Q: The target is S-adenosylmethionine decarboxylase proenzyme from Pseudomonadota: MDFTGTHLLIDLFGCHGLDDIEVVEATLRETVAAAGATLLELRLHGFGKGQGVTGVAMLAESHISIHTWPEKDYAAADIFLCGRRHDLDAALKALASGLTAERYTEQRLQRGYGVEVPVG

The starting binder is this nanobody, numbered sequentially: QVQLVESGGGLVQAGDSLTLSCAASGRLSDIYSMGWFRQHPGKEREFVASINLLVGSTYYADSVKGRFTISRDDVKNMVYLQMNSLKPEDTAVYYCAAAKGIIVDSGRRPLFYWGQGTQVTVSS

Structure prediction before any mutation:
């Protein structure tokens, strides 16, 4: 039994479609598919035209979340996937491509029972 | 620097089937999605179908669900639209589209490349 997973913290810059809930939804579904994960439920909330979208994809393997700021062309996302069978690079590509990000940064953290979190 | 060439249009009778093809060439590494739009006389282009080139997800306009199927051949850089049970209201110029991002049924069309279009005419 593996009680660990990889947690990606992602900042996406120069994005498009961040106020379009259909774009954000499709991007999350494609990210889940690209990762090889299993989607259980998807909940999104749009704050109105020209405003951001916040959302969570619940997965058998954990979750993906996103919050967008169209006024800054910026989105913050996180992907937490338990185990080691997922394609995290494909997930990142789907996420960045779906939102047409000009660039992104990411941090990868190992988390779980018995894993020590690096300081700093 | 992406070129799209449609083919397969023509005149058919209601109830017939037709397959449209779109050949993509140029700088394809930036293309994430491809799809089809159509334009009825005197109207704006409307979304028909699209396919994600990374994971193969497909999207359809409500008016064509169950009748149209989009598919791809990554080796040939081709995207196809199989149109079954055609109706006179399907008469339009059909345009292939490619995008750096996602193509869904929405009002946003940023970063699209377009083909020249192919006429489909469905007679009653």
């Amino acid at each position: 039994m593996d009680f660990t997973g990889t947690h990606l913290l992602i900042d996406l810059f120069g994005c498009h479609g961040l106020d379009d809930i259909e774009v954000v939804e499709a991007t999350l579904r494609e990210t889940v598919a690209a990762a090889g994960a299993t989607l259980l439920e998807l909940r999104l909330h749009g704050f109105g035209k020209g405003q951001g979208v916040t959302g969570v994809a619940m997965l058998a393997e954990s979750h993906i979340s996103i919050h967008t700021w169209p006024e800054k062309d910026y989105a913050a996302a996180d992907i937490f996937l338990c185990g080691r069978r997922h394609d995290l690079d494909a997930a990142l590509k789907a996420l960045a491509s779906g939102l047409t990000a000009e660039r992104y940064t990411e941090q990868r953290l190992q988390r779980g029972y018995g894993v020590e979190v690096p300081v700093g | 620097q992406v070129q799209l060439v449609e083919s397969g249009g023509g005149l058919v009778q209601a109830g017939d089937s037709l397959t449209l093809s779109c050949a993509a060439s140029g700088r394809l590494s930036d293309i994430y999605s491809m799809g089809w739009f159509r334009q009825h006389p005197g109207k704006e282009r409307e979304f028909v179908a699209s396919i994600n080139l990374l994971v193969g997800s497909t999207y359809y306009a409500d008016s064509v669900k169950g009748r149209f199927t989009i598919s791809r051949d990554d080796v040939k850089n081709m995207v196809y639209l199989q149109m079954n049970s055609l109706k006179p209201e399907d008469t339009a110029v059909y345009y292939c589209a490619a995008a750096k991002g996602i193509i869904v049924d929405s009002g946003r069309r940023p970063l699209f490349y377009w083909g020249q279009g192919t006429q489909v005419t469905v007679s009653s």

A: All structures here are computer models, and every effect on binding is predicted from them rather than measured.

Q: In the first round, is the predicted effect of N52D+S57T+I102D+R108G on affinity positive, negative, or null?

A: Strongly negative, and the starting design remains the reference. In the reference, CDR2's Asn52 hydrogen-bonds to the target's Glu30, which Ser57 grazes. In CDR3, Ile102 rests against the target's Val23, Ala26, Glu30 and Gly98, and Arg108 forms a salt bridge with its Asp19. The variant cannot be placed reliably. Adding aspartates beside an acidic residue and a nonpolar patch may be costly, but no substitution is isolated.

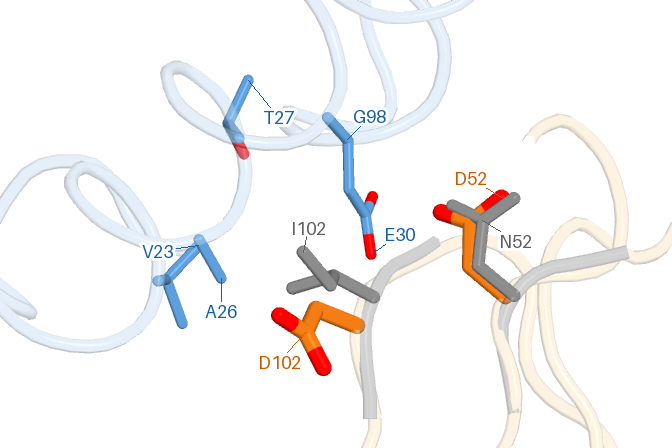
I102D and N52D overlaid on the reference pose near the target's Val23, Ala26 and Glu30, with old side chains gray, new ones orange and target residues blue. Here and below, any dashes link polar atoms that lie close in one sampled model; the text follows the consensus of the predictions, so the two can differ.

Q: Where does G101D+S106N stand relative to the reference in predicted binding?

A: Far behind. In the reference's CDR3, Gly101 skims the target's Ser97, Gly98 and Thr100, while Ser106 hydrogen-bonds to its Asp20. The variant's binding position is uncertain. Aspartate may not fit where glycine sits, or asparagine may disturb the hydrogen bond.

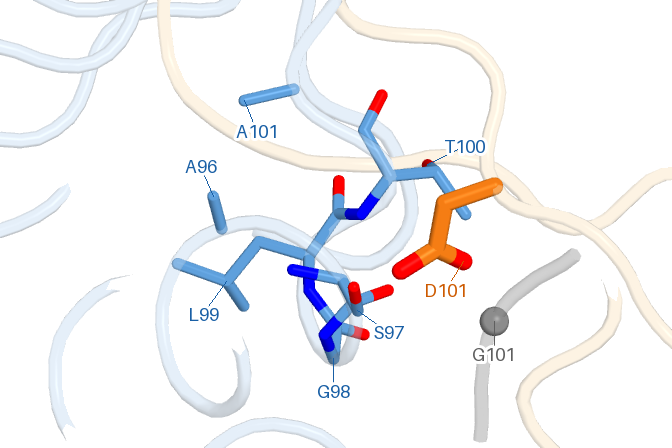
G101D overlaid on the reference pose near the target's Ser97, Gly98 and Thr100.

Q: Is L54I tolerated without loss of predicted affinity?

A: No, a great deal is lost. Leu54 in CDR2 lies against Lys93 and Ala94 on a target helix, whereas Ile54 makes no consistent contact. The two are equally large and similarly hydrophobic, so shape probably matters: isoleucine branches closer to the backbone.

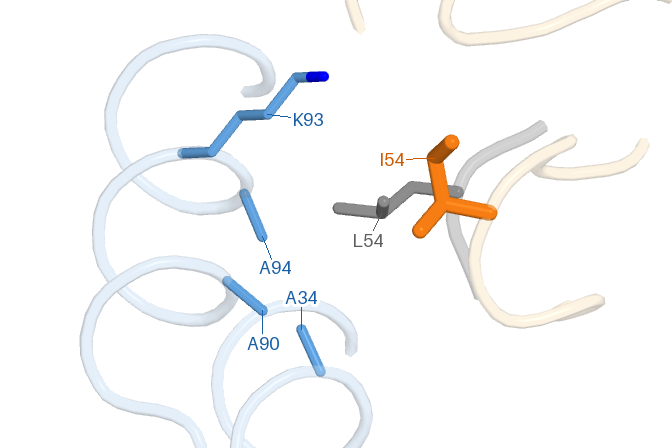
L54I beside the target's Lys93 and Ala94.

Q: Is L54Q+V55Y+S57F+I102M predicted to outperform the reference?

A: No, it underperforms. Gln54 only brushes the target's Lys93. The binder's Val55 touches the target's Glu30, Ala33 and Ala34; Tyr55 instead meets Ala34 and Ala94 and hydrogen-bonds to Ala90's backbone. Phe57 settles against the target's Glu30 and Ala33, and Met102 keeps isoleucine's partners. Elsewhere, the binder's Tyr32 loses the target's Ala94. The new contacts apparently do not repay the lost ones.

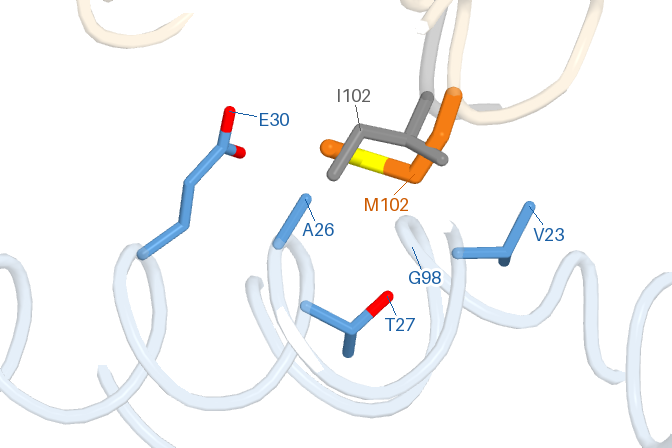
I102M among the target's Val23, Ala26, Glu30 and Gly98.

Q: Tell me what D105H does to predicted affinity.

A: It leaves it about unchanged. Asp105 in CDR3 hardly reaches the target's Glu22, while His105 rests against it. Removing a negative charge near glutamate looks helpful, but brings no clear gain, and the substitution is not kept.

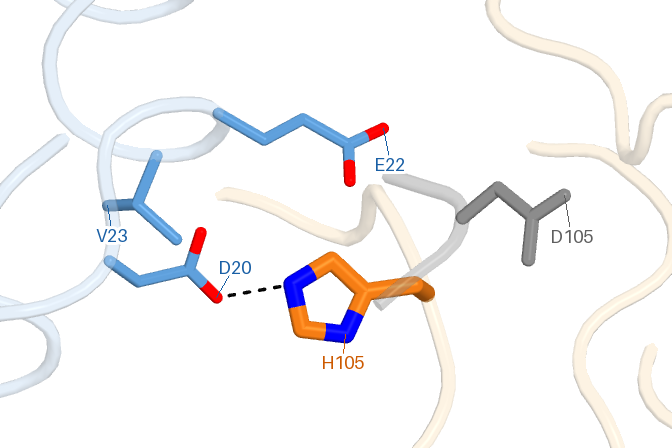
D105H near the target's Asp20 and Glu22.

Q: How is predicted binding affected by S106Y?

A: Very negatively. The binder's Ser106 hydrogen-bonds to Asp20 in a target loop, but Tyr106 finds no lasting partner. The binder's Leu54 also loses the target's Lys93. Tyrosine still has a hydroxyl, though probably too far from the backbone to make serine's bond.

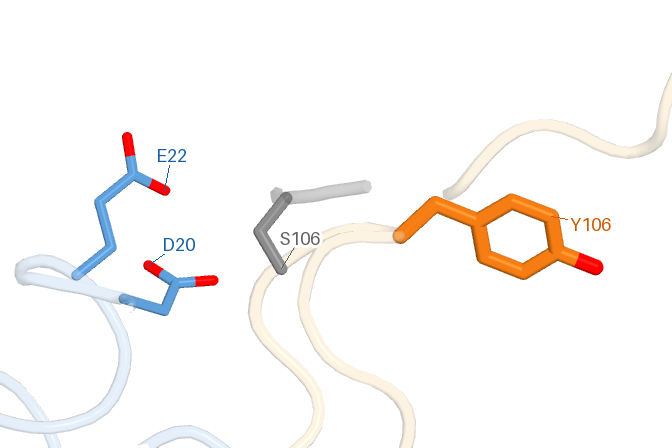
S106Y near the target's Asp20 and Glu22.

Q: Is the predicted effect of Y59K positive, negative, or null?

A: Strongly negative. Tyr59 in CDR2 covers the target's Ala26 and hydrogen-bonds to Glu30; Lys59 merely grazes Glu22. The binder's Pro110 gains contact with the target's His16, but Tyr32 and Val55 no longer nestle against the target's Glu30. A positive charge near acidic residues seems not to make up for these losses.

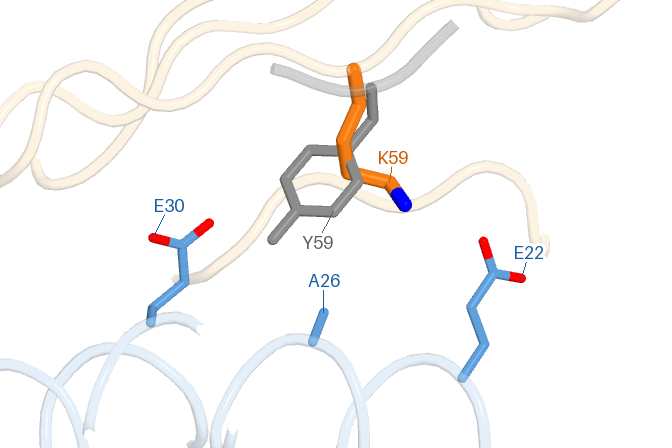
Y59K near the target's Glu22, Ala26 and Glu30.

Q: Where does Y32L stand against the reference in the predictions?

A: Far behind. Tyr32 in CDR1 hydrogen-bonds to the target's Glu30 and also touches Ala94, Ser97 and Gly98. Leu32 retains only Ser97. The binder's Ser57 moves against the target's Glu30, while Val55 loses Ala33. Leucine's side chain cannot donate a hydrogen bond, a likely reason for the drop.

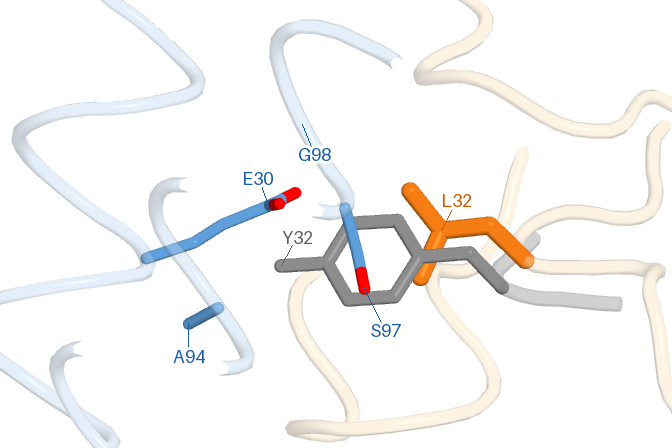
Y32L among the target's Glu30, Ala94, Ser97 and Gly98.

Q: Is I102P+S106T tolerated without loss of predicted affinity?

A: No, affinity falls. Pro102 keeps the target's Val23, Ala26 and Gly98 but loses Glu30, and the binder's Tyr32 loses Ala94. Thr106 preserves the bond to the target's Asp20 and adds contact with Glu22, including a backbone hydrogen bond. Proline's backbone constraint is a plausible cause, though the pair does not establish that.

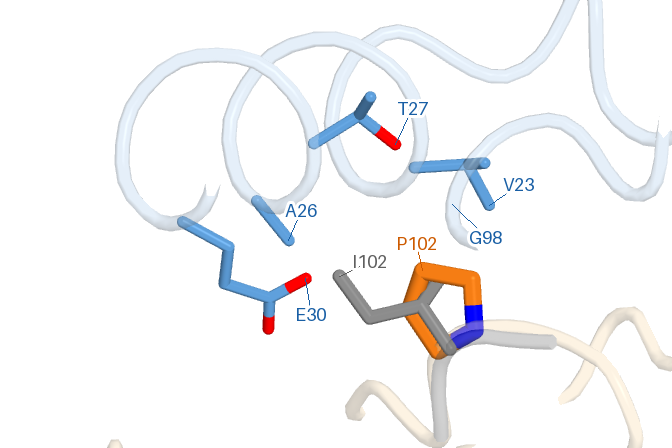
I102P among the target's Val23, Ala26, Glu30 and Gly98.

Q: Is L54A+Y59L+I102A+V104P predicted to outperform the reference?

A: No, it underperforms badly, and the model finds no dependable placement. The substitutions shrink the binder's Leu54 and Ile102, remove Tyr59's hydroxyl, and put proline where Val104 meets the target's Glu22. Several contacts are probably weakened together, so none can be singled out.

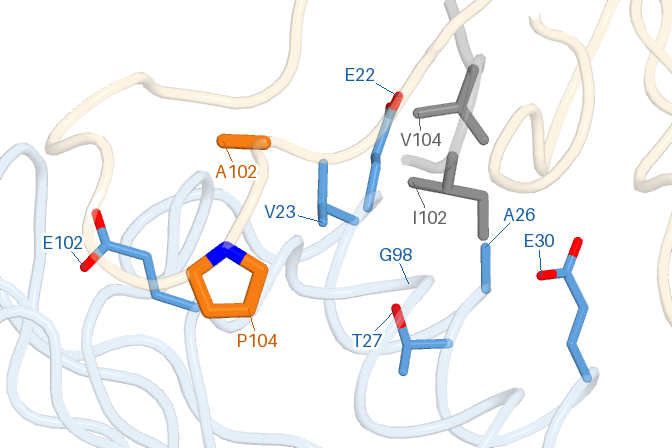
I102A and V104P overlaid on the reference pose near the target's Glu22, Val23 and Ala26.

Q: Tell me what N52S+I102V does to predicted affinity.

A: It raises it, and this variant becomes the reference. Ser52 keeps asparagine's hydrogen bond to the target's Glu30 without otherwise pressing against it. Val102 stays on the target's Val23 and Ala26 but gives up Glu30 and Gly98. Smaller side chains may ease crowding around Glu30, although the contacts alone do not explain the gain or divide the credit.

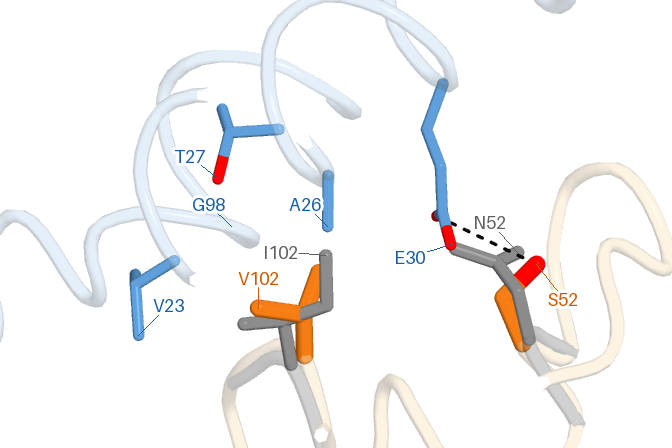
I102V and N52S near the target's Val23, Ala26 and Glu30.

Q: How is predicted binding affected by L54F+Y59H?

A: It isn't, really, and neither is kept. Phe54 holds leucine's contacts with the target's Lys93 and Ala94 and extends to Ala34 and Ala90. His59 loses tyrosine's hold on the target's Ala26 and Glu30, while the binder's Asp105 gains a backbone hydrogen bond to Glu22. Gains and losses may cancel.

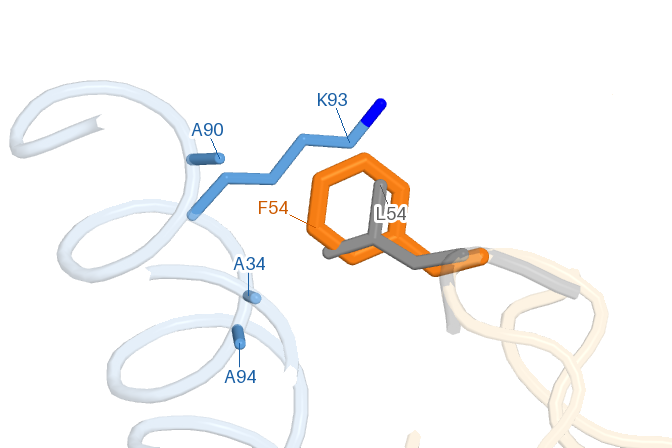
L54F among the target's Ala34, Ala90, Lys93 and Ala94.

Q: Is the predicted effect of K100Y+V104T+S106T+R108L positive, negative, or null?

A: Strongly negative. Tyr100 in CDR3, like lysine, only skims the target's Ser97 and Thr100. Val104 sits against the target's Glu22 and Val23, whereas the more polar Thr104 just brushes Val23 and Ala26. Thr106 hydrogen-bonds to the target's Asp20 and Glu22. Leu108 loses arginine's faint contact with the target's Asp20, along with its charge. The weakened contacts point tentatively to positions 104 and 108.

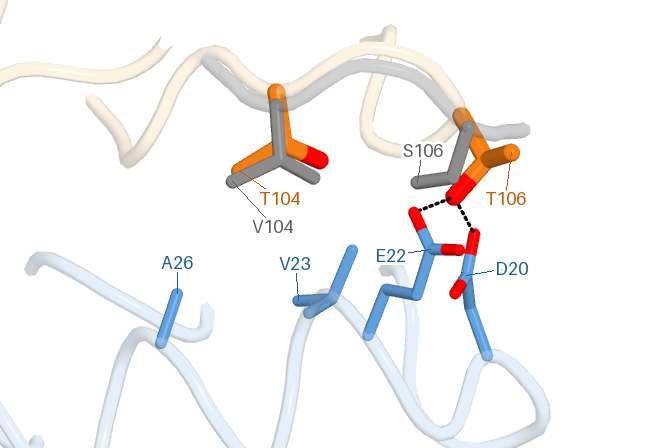
S106T and V104T near the target's Asp20, Glu22, Val23 and Ala26.

Q: Where does Y32H stand relative to the reference in predicted binding?

A: Ahead, and it is carried forward. His32 keeps the hydrogen bond to the target's Glu30 and adds one to Ser97, despite losing the snug contact with Glu30 and Ala94. The binder's Val102 also gains a backbone-to-backbone hydrogen bond with the target's Gly98. Taken with the leucine result, this suggests that hydrogen bonding matters more here than bulk.

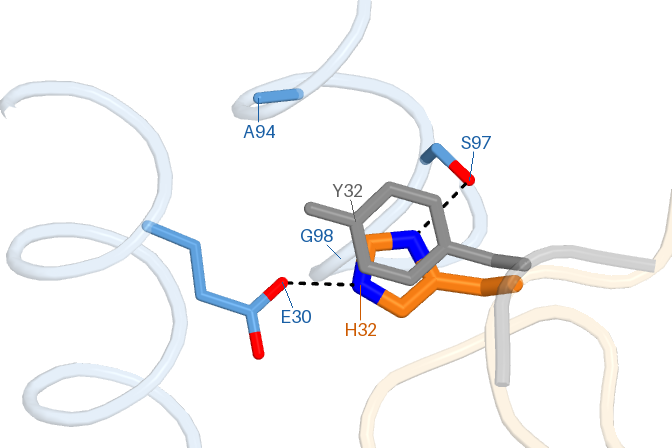
Y32H among the target's Glu30, Ala94, Ser97 and Gly98.

Q: Is K100Y+S106T tolerated without loss of predicted affinity?

A: Yes, with affinity about unchanged, so the reference stays. Tyr100 makes a backbone hydrogen bond to the target's Ser97, which lysine only grazes. Thr106 keeps serine's contacts with the target's Asp20 and Glu22 and adds a hydrogen bond to Glu22. Although the reference has since changed, this tolerance strengthens the suspicion of V104T or R108L in round 13.

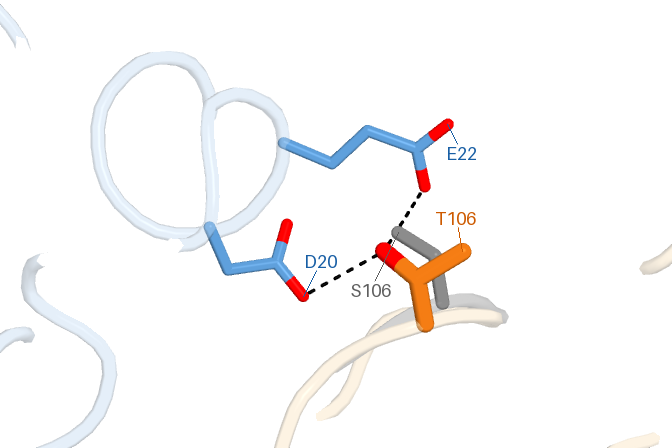
S106T beside the target's Asp20 and Glu22.

Q: Is K100Y alone predicted to outperform the reference?

A: No, they perform alike, and lysine stays. Either side chain makes only glancing contact with the target's Ser97 and Thr100, so this binder position probably contributes little.

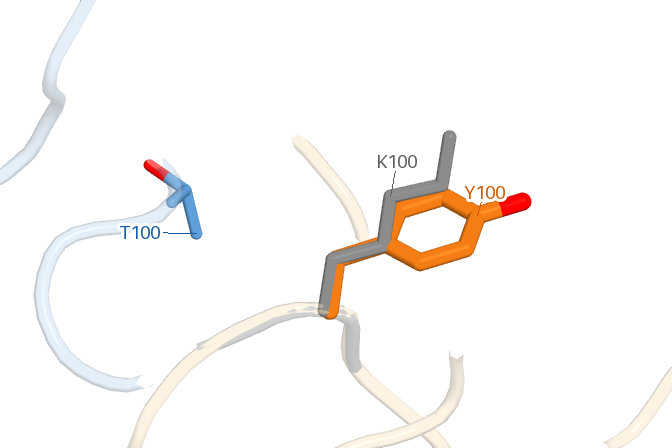
K100Y near the target's Thr100.

Q: Tell me what S57I+D105R+S106T+P110R does to predicted affinity.

A: It raises it, and all four are kept. The binder's Asp105 has no stable contact, but Arg105 lies against the target's Glu22 and forms a salt bridge. Ile57 touches the target's Glu30 as serine does, and Thr106 maintains the contacts with Asp20 and Glu22. Arg110 loses proline's slight contact with the target's His16. Reversing the charge beside Glu22 is the likeliest contributor, but it is not tested alone.

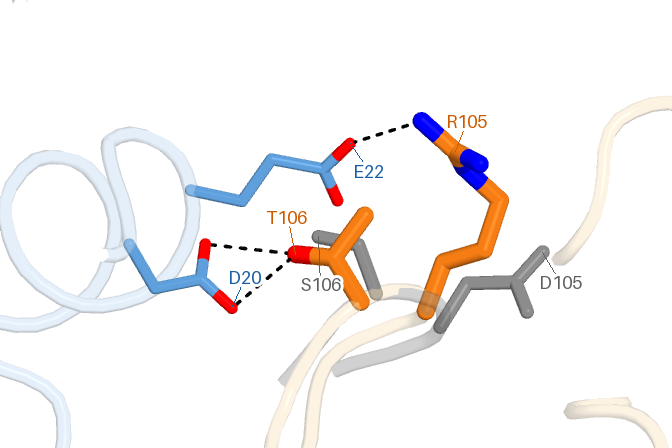
S106T and D105R beside the target's Asp20 and Glu22.

Q: Which design is best overall?

A: That last variant, Y32H+N52S+S57I+I102V+D105R+S106T+P110R relative to the start. It is predicted to bind far better than the starting nanobody, with a confidently modelled interface.

Its sequence is: QVQLVESGGGLVQAGDSLTLSCAASGRLSDIHSMGWFRQHPGKEREFVASISLLVGITYYADSVKGRFTISRDDVKNMVYLQMNSLKPEDTAVYYCAAAKGVIVRTGRRRLFYWGQGTQVTVSS

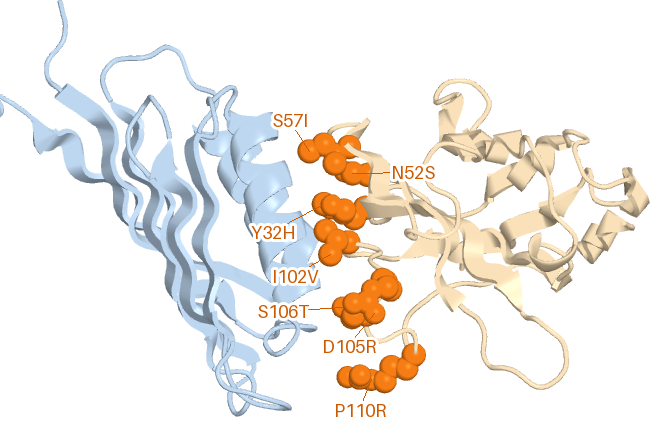
The final complex, with the target pale blue, the binder pale orange and side chains that differ from the start as orange spheres.

Q: What does this target want from a binder?

A: The predictions favor hydrogen-bonding side chains around the target's Glu30, supplied by the binder's His32, Ser52 and Tyr59. Histidine at 32 also reaches the target's Ser97. Tyrosine is the safest choice at 59, since its only replacement without a predicted loss comes together with Phe54.

They also favor well-fitted nonpolar side chains against the target's helices: Leu54 on Lys93 and Ala94, Val55 on Ala33 and Ala34, Val102 on Val23 and Ala26, and Val104 on Glu22 and Val23. At the target's acidic Asp20 and Glu22, they favor serine or threonine at binder position 106 and, more tentatively, arginine at 105.

The clearest things to avoid are isoleucine at 54, leucine at 32, lysine at 59 and tyrosine at 106, each causing a large predicted loss alone. Aspartate at 52, 101 or 102, proline at 102 or 104, threonine at 104 and removal of Arg108 are suspect only from combinations. Extra contacts do not reliably improve predicted binding; side-chain shape and well-placed hydrogen bonds appear to matter more.